Stepwise changes to a nanobody against a Microviridae DNA binding protein

An aspartate on a strand, set among valine and phenylalanine side chains, distinguished the site studied here on a DNA binding protein from unclassified Microviridae. The sequence used may represent one domain of that protein, and the binder was a 126-residue nanobody (VHH). All structures and binding outcomes below were computed, and none was measured.

Target sequence: MRTNIFSVYDSKALCYGVPFFMATVGAAVRAFQDVANDVNSVINRHPMDFVLYKIGEFDDEKGIVESLQPFISLGHGGDFVKPVSGVLKMTEGVK

Starting nanobody: QVQLVESGGGLVQAGDSLRLSCAASGRFFNLYYMGWFRQALGKEREFVAVISLSGRSTYYTDSVKGRFTISRDNAKNTVYLQMNSLKPEDTAVYYCARVLTSRPEDVTGEDDAGYWGQGTQVTVSS

The predicted pose of the binder on its target:
């Protein structure tokens, strides 16, 4: 069986995050979307700085990690951040 | 539900070392910037250190540079602060938090962090 390997590229740190494994691409996208919509995350605050990639696969029968070249972009944080209520668009400085 | 639990504080003498830990519950720890802040009695909570998703990028407030080291273990969902050459001025409640800016050199205070732990007291006697 093959397990998918993902990483989030951090364009301000200029590096990829620690790889993580998911059974499906859909599961990884959902996880990234959940964090991107968490107001207490850097990805919510700066969503265009982060890109979710599929970077490889793991074969559990052979114990082999295979890197994809090129990596497959699954989207920026901005592709998944849902708009906050339209009220948020009103300026905060209005008294 | 996310919880951040700091530990490792205590009473030490100037020049001693101490290691703080922040255990995070919840999912996807590796997708959050993490940091340490501190609050001395009668003062506002101030930035101490921040670490990026992978741990590769770290930033420190000037008063702790060269003495403190932030690190993370994503397999254990834990952030550490190694504090060396402690001074009485380091006496504070130390808080773990999620850091909300991808430009950690611009972190100034509480507005750049969200979701706080409960804190651990560090007291450095002369």
């Amino acid at each position: 069986m093959r397990t998918n390997i993902f990483s989030v590229y951090d364009s301000k740190a200029l590096c990829y995050g620690v790889p993580f494994f998911m059974a499906t691409v859909g599961a990884a996208v959902r996880a990234f979307q959940d964090v991107a919509n968490d107001v207490n995350s850097v990805i919510n605050r700066h969503p265009m700085d982060f890109v979710l990639y599929k970077i490889g696969e793991f074969d559990d029968e052979k114990g082999i990690v295979e890197s994809l070249q090129p990596f497959i972009s699954l989207g920026h944080g901005g592709d998944f951040v849902k708009p906050v209520s339209g009220v948020l668009k009103m300026t905060e400085g209005v008294k | 539900q996310v919880q951040l639990v700091e530990s490792g504080g205590g009473l030490v003498q100037a020049g001693d070392s101490l290691r703080l830990s922040c255990a995070a519950s919840g999912r996807f720890f590796n997708l959050y910037y993490m940091g340490w802040f501190r609050q001395a009695l009668g003062k506002e909570r101030e930035f101490v250190a921040v670490i990026s998703l992978s741990g590769r990028s770290t930033y420190y407030t000037d008063s702790v540079k060269g003495r403190f080291t932030i690190s993370r273990d994503n397999a254990k969902n834990t952030v550490y602060l190694q504090m060396n050459s402690l001074k009485p001025e380091d006496t504070a409640v130390y808080y773990c938090a999620r850091v909300l800016t991808s430009r950690p050199e611009d972190v100034t205070g509480e507005d750049d962090a969200g979701y706080w732990g409960q804190g651990t007291q560090v007291t450095v006697s002369s």

Residues were numbered sequentially along each chain, without an antibody numbering scheme. In the starting model, the binder's CDR1 lay against target Val8, Asp10 and the helix bearing Ala31 and Val35. CDR2 reached target Val8, Cys15 and Phe50, while CDR3 met a more polar stretch including Lys12, Asp38, Asn40, Arg45 and Asp49. A script chose each change to the binder, and every variant was compared with the best design so far.

Step 1 combined p.Ser52Leu and p.Leu53Phe in CDR2, and predicted affinity stayed about level. Position 52 only grazed target Asp10 and Ala13 with either side chain. Phe53 kept the leucine's contacts with target Val8 and Phe50, added Val42 and Ile43, and formed a backbone hydrogen bond with Val18. Elsewhere, binder Leu31 exchanged target Val8 for Phe20, and binder Tyr33 and Arg56 stopped packing on Asp10 and Cys15, respectively. Gains and losses may have cancelled, and neither change was kept.

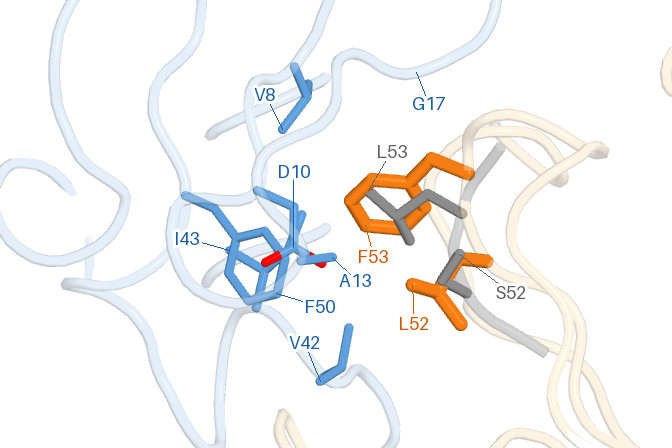
Changes p.Ser52Leu and p.Leu53Phe near target Val8, Val42, Ile43 and Phe50, with old side chains gray, new ones orange and target residues blue. Dashes in these pictures mark polar contacts in a single prediction; the text goes by what most predictions agree on, which may be fewer bonds.

Step 2 paired p.Tyr33Gly in CDR1 with p.Leu53Asn, and the variant ranked far lower. Binder Tyr33 had hydrogen-bonded to target Asp10 and rested against Val42 and Phe50, with Leu53 covering Val8 and Phe50. No reliable binding arrangement emerged for the variant. Removing the ring and making its neighbour polar could each have harmed this largely nonpolar patch.

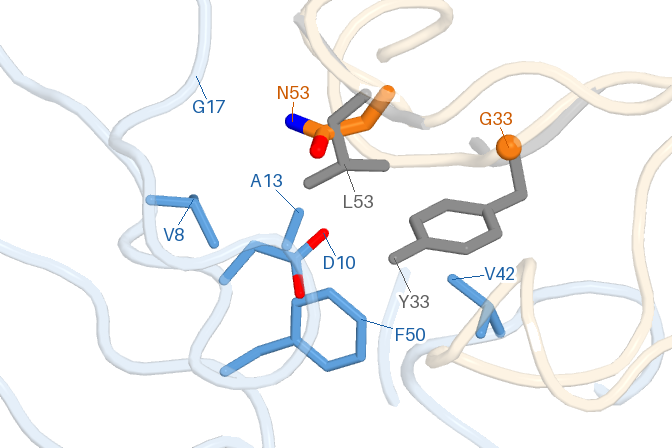
Changes p.Tyr33Gly and p.Leu53Asn, overlaid on the earlier pose, with target Val8, Asp10 and Phe50.

Step 3 tested p.Tyr33His alone, which was predicted to bind far worse and could not be placed with confidence. Histidine is aromatic and can donate a hydrogen bond, but it is shorter and more polar than tyrosine. It probably could not reach target Asp10 while also covering Val42 and Phe50.

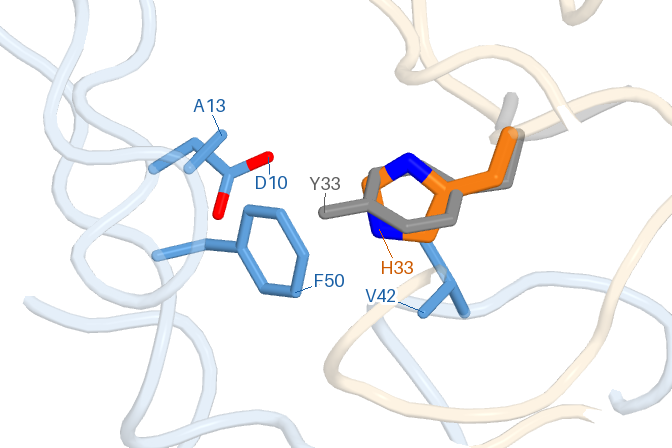
Change p.Tyr33His, overlaid on the earlier pose, with target Asp10, Val42 and Phe50.

In step 4, p.Ser57Val in CDR2 left the ranking essentially unaltered. The valine packed against target Ala13, which the serine had only brushed. So small a contact apparently added little, and the starting sequence remained the best design so far.

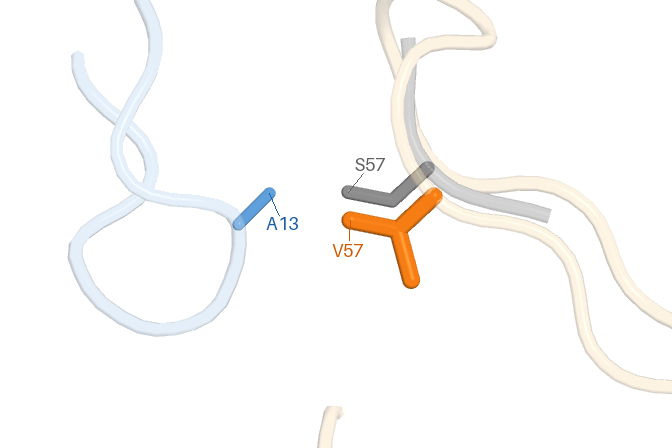
Change p.Ser57Val beside target Ala13.

With p.Leu31Ile and p.Tyr33Val in step 5, predicted affinity fell steeply. Binder Leu31 had lain against target Val8 and Val35, and the new side chains had no dependable modelled position. Valine lacks both the reach and the hydroxyl of tyrosine, which could suffice as an explanation, so the effect of Ile31 remained unknown.

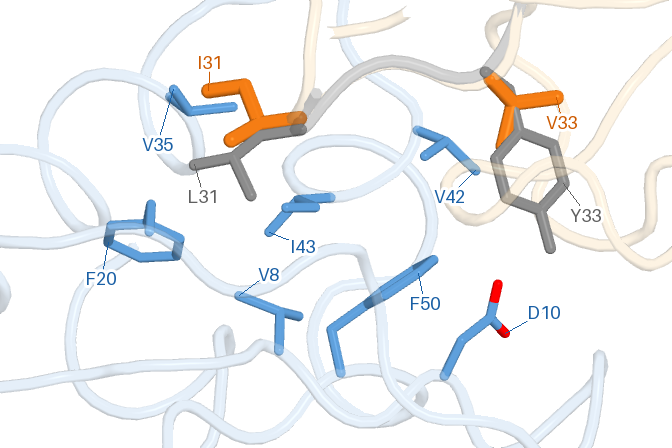
Changes p.Leu31Ile and p.Tyr33Val, overlaid on the earlier pose, with target Val8, Asp10, Val35 and Phe50.

Step 6 introduced p.Phe28Leu, p.Tyr32Leu and p.Ser54Gly, and the design ranked much lower, with its placement uncertain. Binder Phe28 had covered target Met22, Ala31 and Val35, whereas Ser54 merely skirted the stretch from Cys15 to Val18. Binder Tyr32 had packed on target Val35, Asn40 and Ser41 and hydrogen-bonded to Asp38. Leucine cannot make that side-chain bond, a plausible cause that this combination did not isolate.

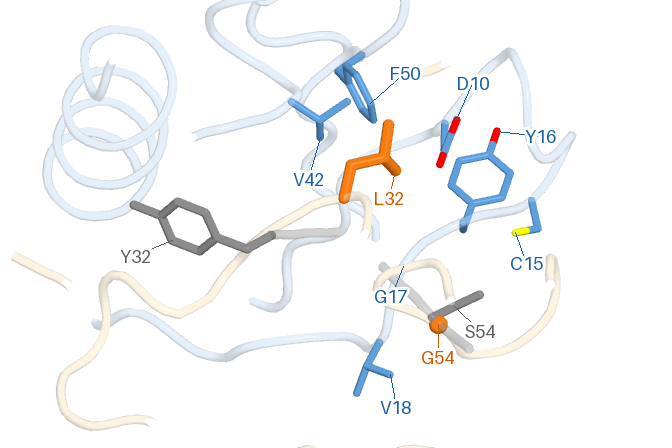
Changes p.Tyr32Leu and p.Ser54Gly, overlaid on the earlier pose, with target Cys15, Tyr16, Gly17 and Val18.

Step 7 brought together p.Phe28Asn, p.Leu53Phe and p.Ser102Asn, one in each CDR, and the variant was predicted to bind better. Asn28 retained target Ala31 and Val35 but gave up Met22. Phe53 extended beyond target Val8 and Phe50 to Gly17, Val42 and Ile43. Asn102 kept the serine's hydrogen bond to target Asp49, added one to Asp10, and traded packing on His46 for Asp10 and Val42. Binder Arg103 settled against target Lys12, while binder Tyr33 lost packing on Asp10 and Phe50 but held its hydrogen bond. The larger ring and the longer polar side chain may both have helped, though no single change could be credited. All three were carried forward.

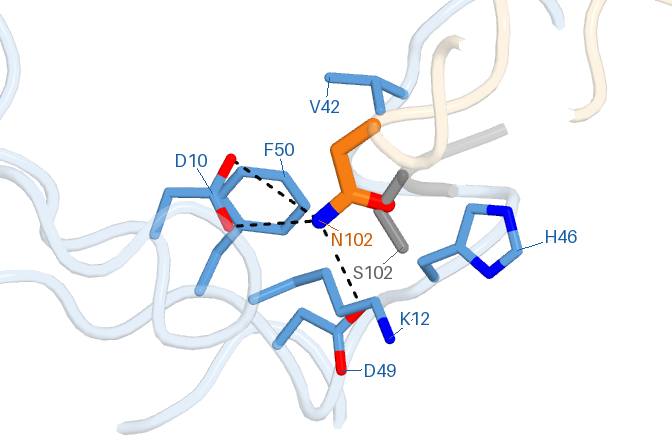
Change p.Ser102Asn among target Asp10, Lys12, His46, Asp49 and Phe50.

Step 8 made the single change p.Tyr32Arg, and predicted affinity dropped sharply. The tyrosine had hydrogen-bonded to target Asp38 and lain against Val35 and Ser41. Arginine might seem a natural partner for an aspartate, yet no credible complex was obtained. The position probably needed a flat ring on the valine as well as a hydrogen-bond donor.

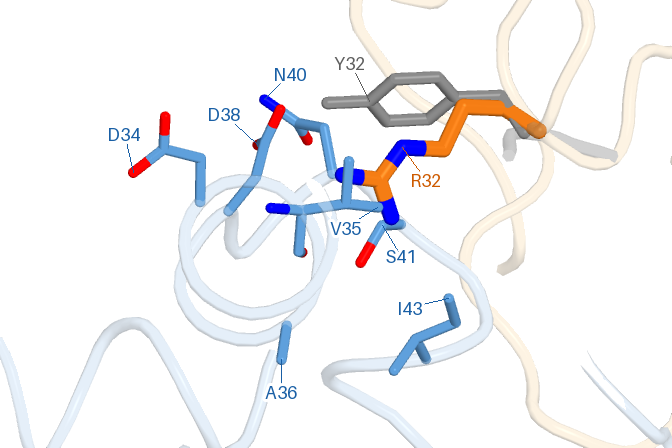
Change p.Tyr32Arg, overlaid on the earlier pose, with target Val35, Asp38 and Ser41.

Step 9 applied p.Tyr33His to the updated design, which then ranked far lower and lacked a trustworthy pose. Binder Tyr33 had been contributing its bond to target Asp10 and packing on Val42. The additional bond from binder Asn102 to the same aspartate evidently did not make the tyrosine dispensable.

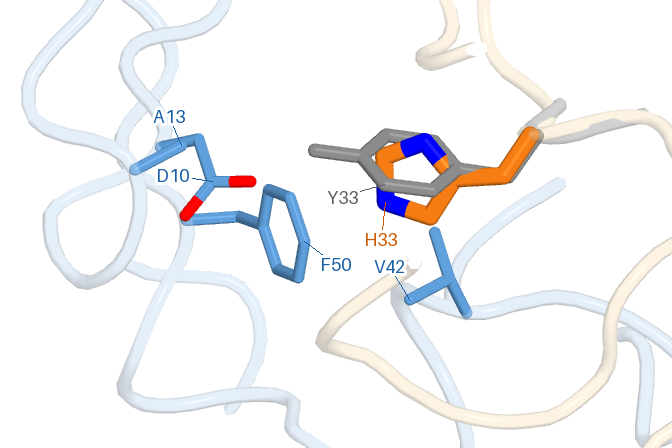
Change p.Tyr33His, overlaid on the earlier pose, near target Asp10, Ala13 and Val42.

In step 10, p.Leu31Met raised predicted affinity. Methionine preserved the leucine's contacts with target Val8 and Val35 and also reached Phe20, Ala31 and Phe32. Its longer, unbranched side chain probably fitted further into this nonpolar pocket between strand and helix. The gain belonged to this change alone, and the variant became the best design so far.

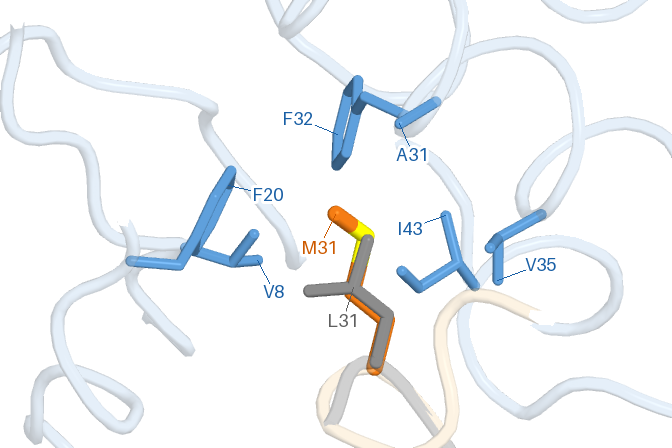
Change p.Leu31Met among target Val8, Phe20, Ala31, Phe32 and Val35.

Step 11 combined p.Tyr33Lys, p.Ser54Trp and p.Leu100Tyr, and was predicted to bind much worse, with no well-defined complex. Lysine offered target Asp10 an opposite charge but no ring to lay on Val42. Tryptophan added bulk where binder Ser54 had sat against target Gly17, and tyrosine enlarged a CDR3 residue already touching Asn40, Ser41 and Arg45. Any of these could have contributed.

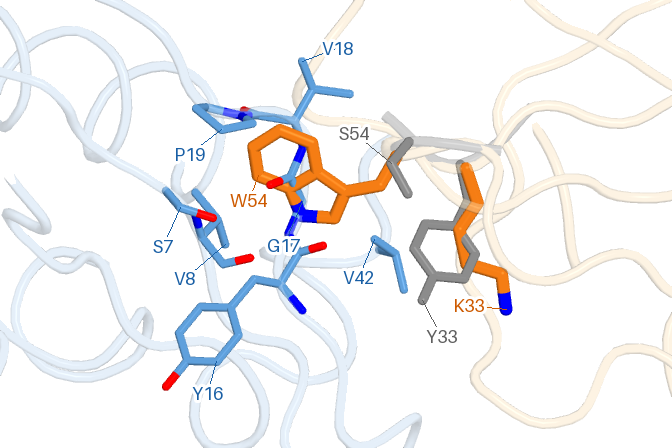
Changes p.Tyr33Lys and p.Ser54Trp, overlaid on the earlier pose, with target Tyr16, Gly17, Val18 and Val42.

Step 12 tested p.Leu100Ala, and the variant ranked lower. Alanine still touched target Asn40 and Arg45 but no longer Ser41, and binder Asn102 lost its packing on Asp10 and Val42. The leucine therefore seemed both to cover this surface and to steady the neighbouring part of CDR3, and it was retained.

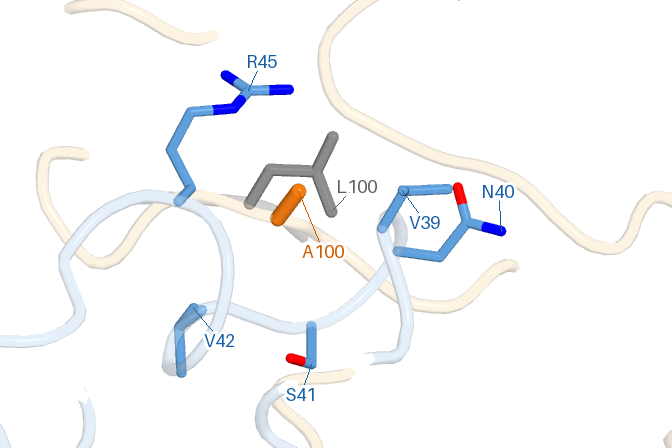
Change p.Leu100Ala beside target Asn40, Ser41 and Arg45.

For step 13, p.Tyr33His was joined by p.Ser57Ile, and predicted affinity fell a long way. Binder Ser57 had been only marginally in contact with target Cys15, and the variant could not be reliably positioned. Loss of the tyrosine at target Asp10 and Val42 was the likely cause, given its earlier effect alone.

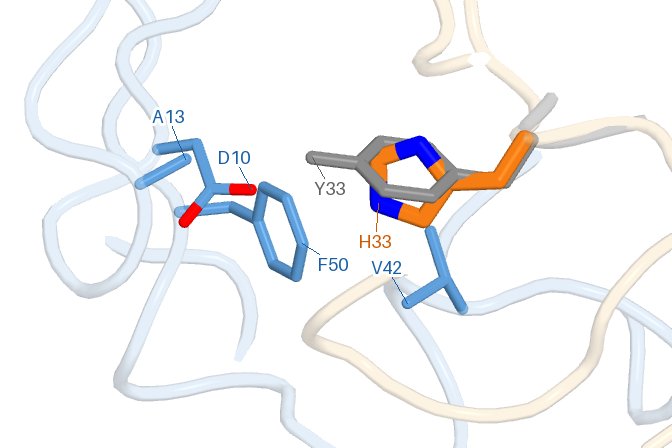
Change p.Tyr33His, overlaid on the earlier pose, beside target Asp10, Val42 and Phe50.

Step 14 applied p.Tyr33His by itself to the Met31 design, and it ranked far lower, again without a convincing pose. Thus Ile57 was not needed for the preceding drop, and better packing at binder position 31 did not compensate for replacing the tyrosine at target Asp10.

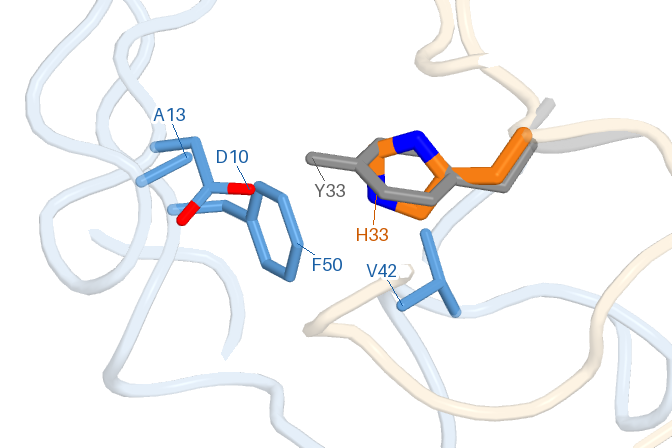
Change p.Tyr33His, overlaid on the earlier pose, with target Asp10, Ala13, Val42 and Phe50.

Step 15 altered CDR3 with p.Asp112Tyr and p.Tyr115Arg, giving a variant predicted to bind far worse. Binder Asp112 had only just reached target Arg45, and Tyr115 had rested on Asn40. No secure pose was found, and those modest contacts did not explain so large an effect. A disturbed loop shape or the added positive charge near target Arg45 was a possible cause.

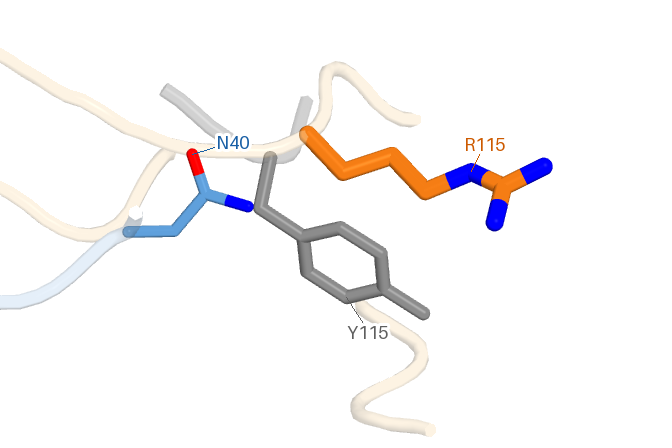
Change p.Tyr115Arg, overlaid on the earlier pose, beside target Asn40.

Under p.Asn30Phe and p.Leu100Ala in step 16, predicted affinity declined. Phe30 packed on target Phe20, which the asparagine had scarcely met, and binder Tyr115 gained a hydrogen bond to Asp38. However, Ala100 again lost target Ser41, and binder Asn102 again stopped packing on Asp10 and Val42. The new contacts apparently failed to offset the missing leucine, and the pair was dropped.

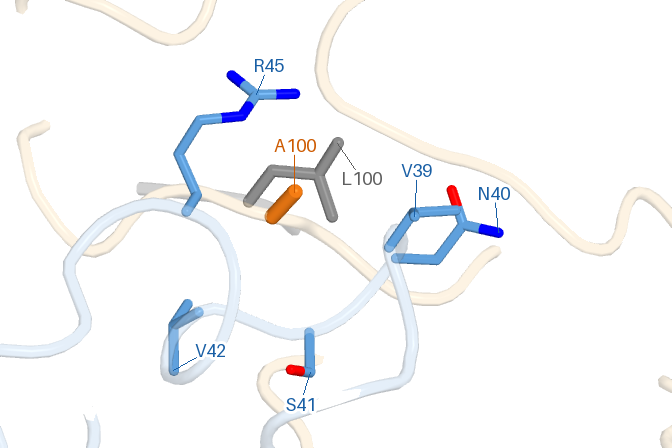
Change p.Leu100Ala with target Asn40, Ser41, Val42 and Arg45.

Step 17 made p.Arg98Asn in CDR3, and the design ranked about the same. The arginine's salt bridge with target Asp38 and packing on Asn40 gave way to a hydrogen bond with the Asn40 backbone. Binder Tyr115 now packed on and hydrogen-bonded to Asp38, while binder Tyr32 lost its packing there. This rearrangement may have made up for the salt bridge, but Arg98 stayed in the best design so far.

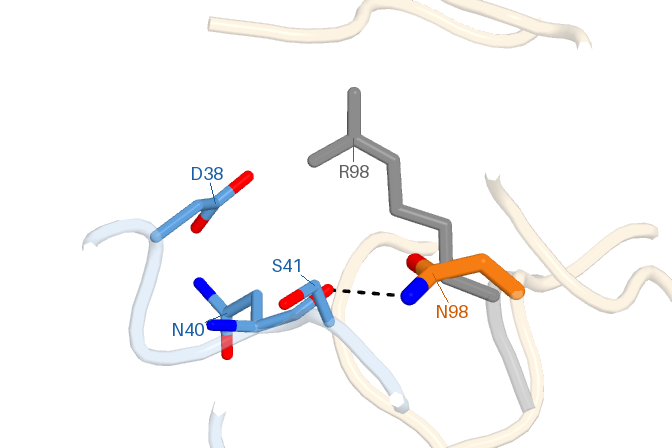
Change p.Arg98Asn near target Asp38, Asn40 and Ser41.

Step 18 paired p.Ser52Leu with p.Pro104Leu, and the variant ranked higher. Neither original residue had a stable contact with the target; Leu52 only grazed Asp10 and Ala13, and Leu104 made no lasting contact. Elsewhere, binder Tyr33 regained target Phe50, while binder Phe53 and Arg98 hydrogen-bonded to the backbones of Val18 and Asn40, respectively. Packing of Phe53 on target Gly17 and of Arg56 on Cys15 was lost, as was the bond from Asn102 to Asp10. The benefit was presumably indirect, through loop positioning, and could not be assigned to either change. Both were kept.

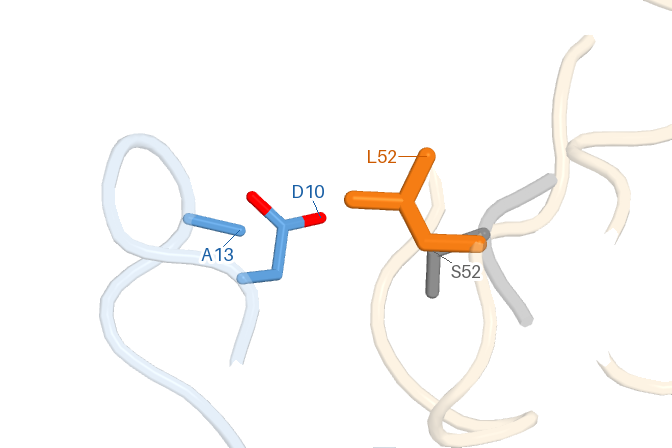
Change p.Ser52Leu near target Asp10 and Ala13.

That variant was the best overall, carrying p.Phe28Asn, p.Leu31Met, p.Ser52Leu, p.Leu53Phe, p.Ser102Asn and p.Pro104Leu. It ranked far higher than the starting nanobody, and its interface was predicted with confidence.

Final nanobody: QVQLVESGGGLVQAGDSLRLSCAASGRNFNMYYMGWFRQALGKEREFVAVILFSGRSTYYTDSVKGRFTISRDNAKNTVYLQMNSLKPEDTAVYYCARVLTNRLEDVTGEDDAGYWGQGTQVTVSS

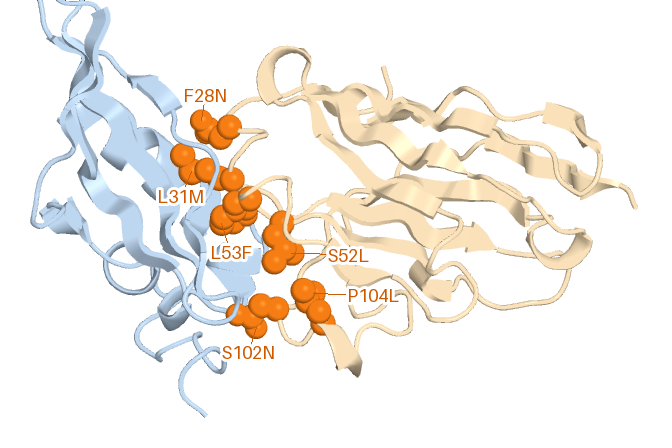
The whole final complex, with the target pale blue, the binder pale orange and side chains differing from the start as orange spheres.

The predictions favored an interface built on two binder tyrosines, Tyr33 at target Asp10 and Tyr32 at target Asp38, each pairing a hydrogen bond with ring packing on nonpolar neighbours. They also favored a long, flexible nonpolar residue at position 31, where methionine reached target Phe20 and Phe32, and leucine over alanine at position 100. Phenylalanine at 53, against target Val8, Val42, Ile43 and Phe50, and asparagine at 102, bonded to Asp49, were supported only in combination with other changes. The salt bridge from binder Arg98 appeared replaceable, and extra packing at position 57 brought no clear benefit. The changes to avoid, on these predictions, were shortening Leu100, altering Asp112 and Tyr115 together as tried here, and above all exchanging either Tyr32 or Tyr33 for a smaller or positively charged side chain.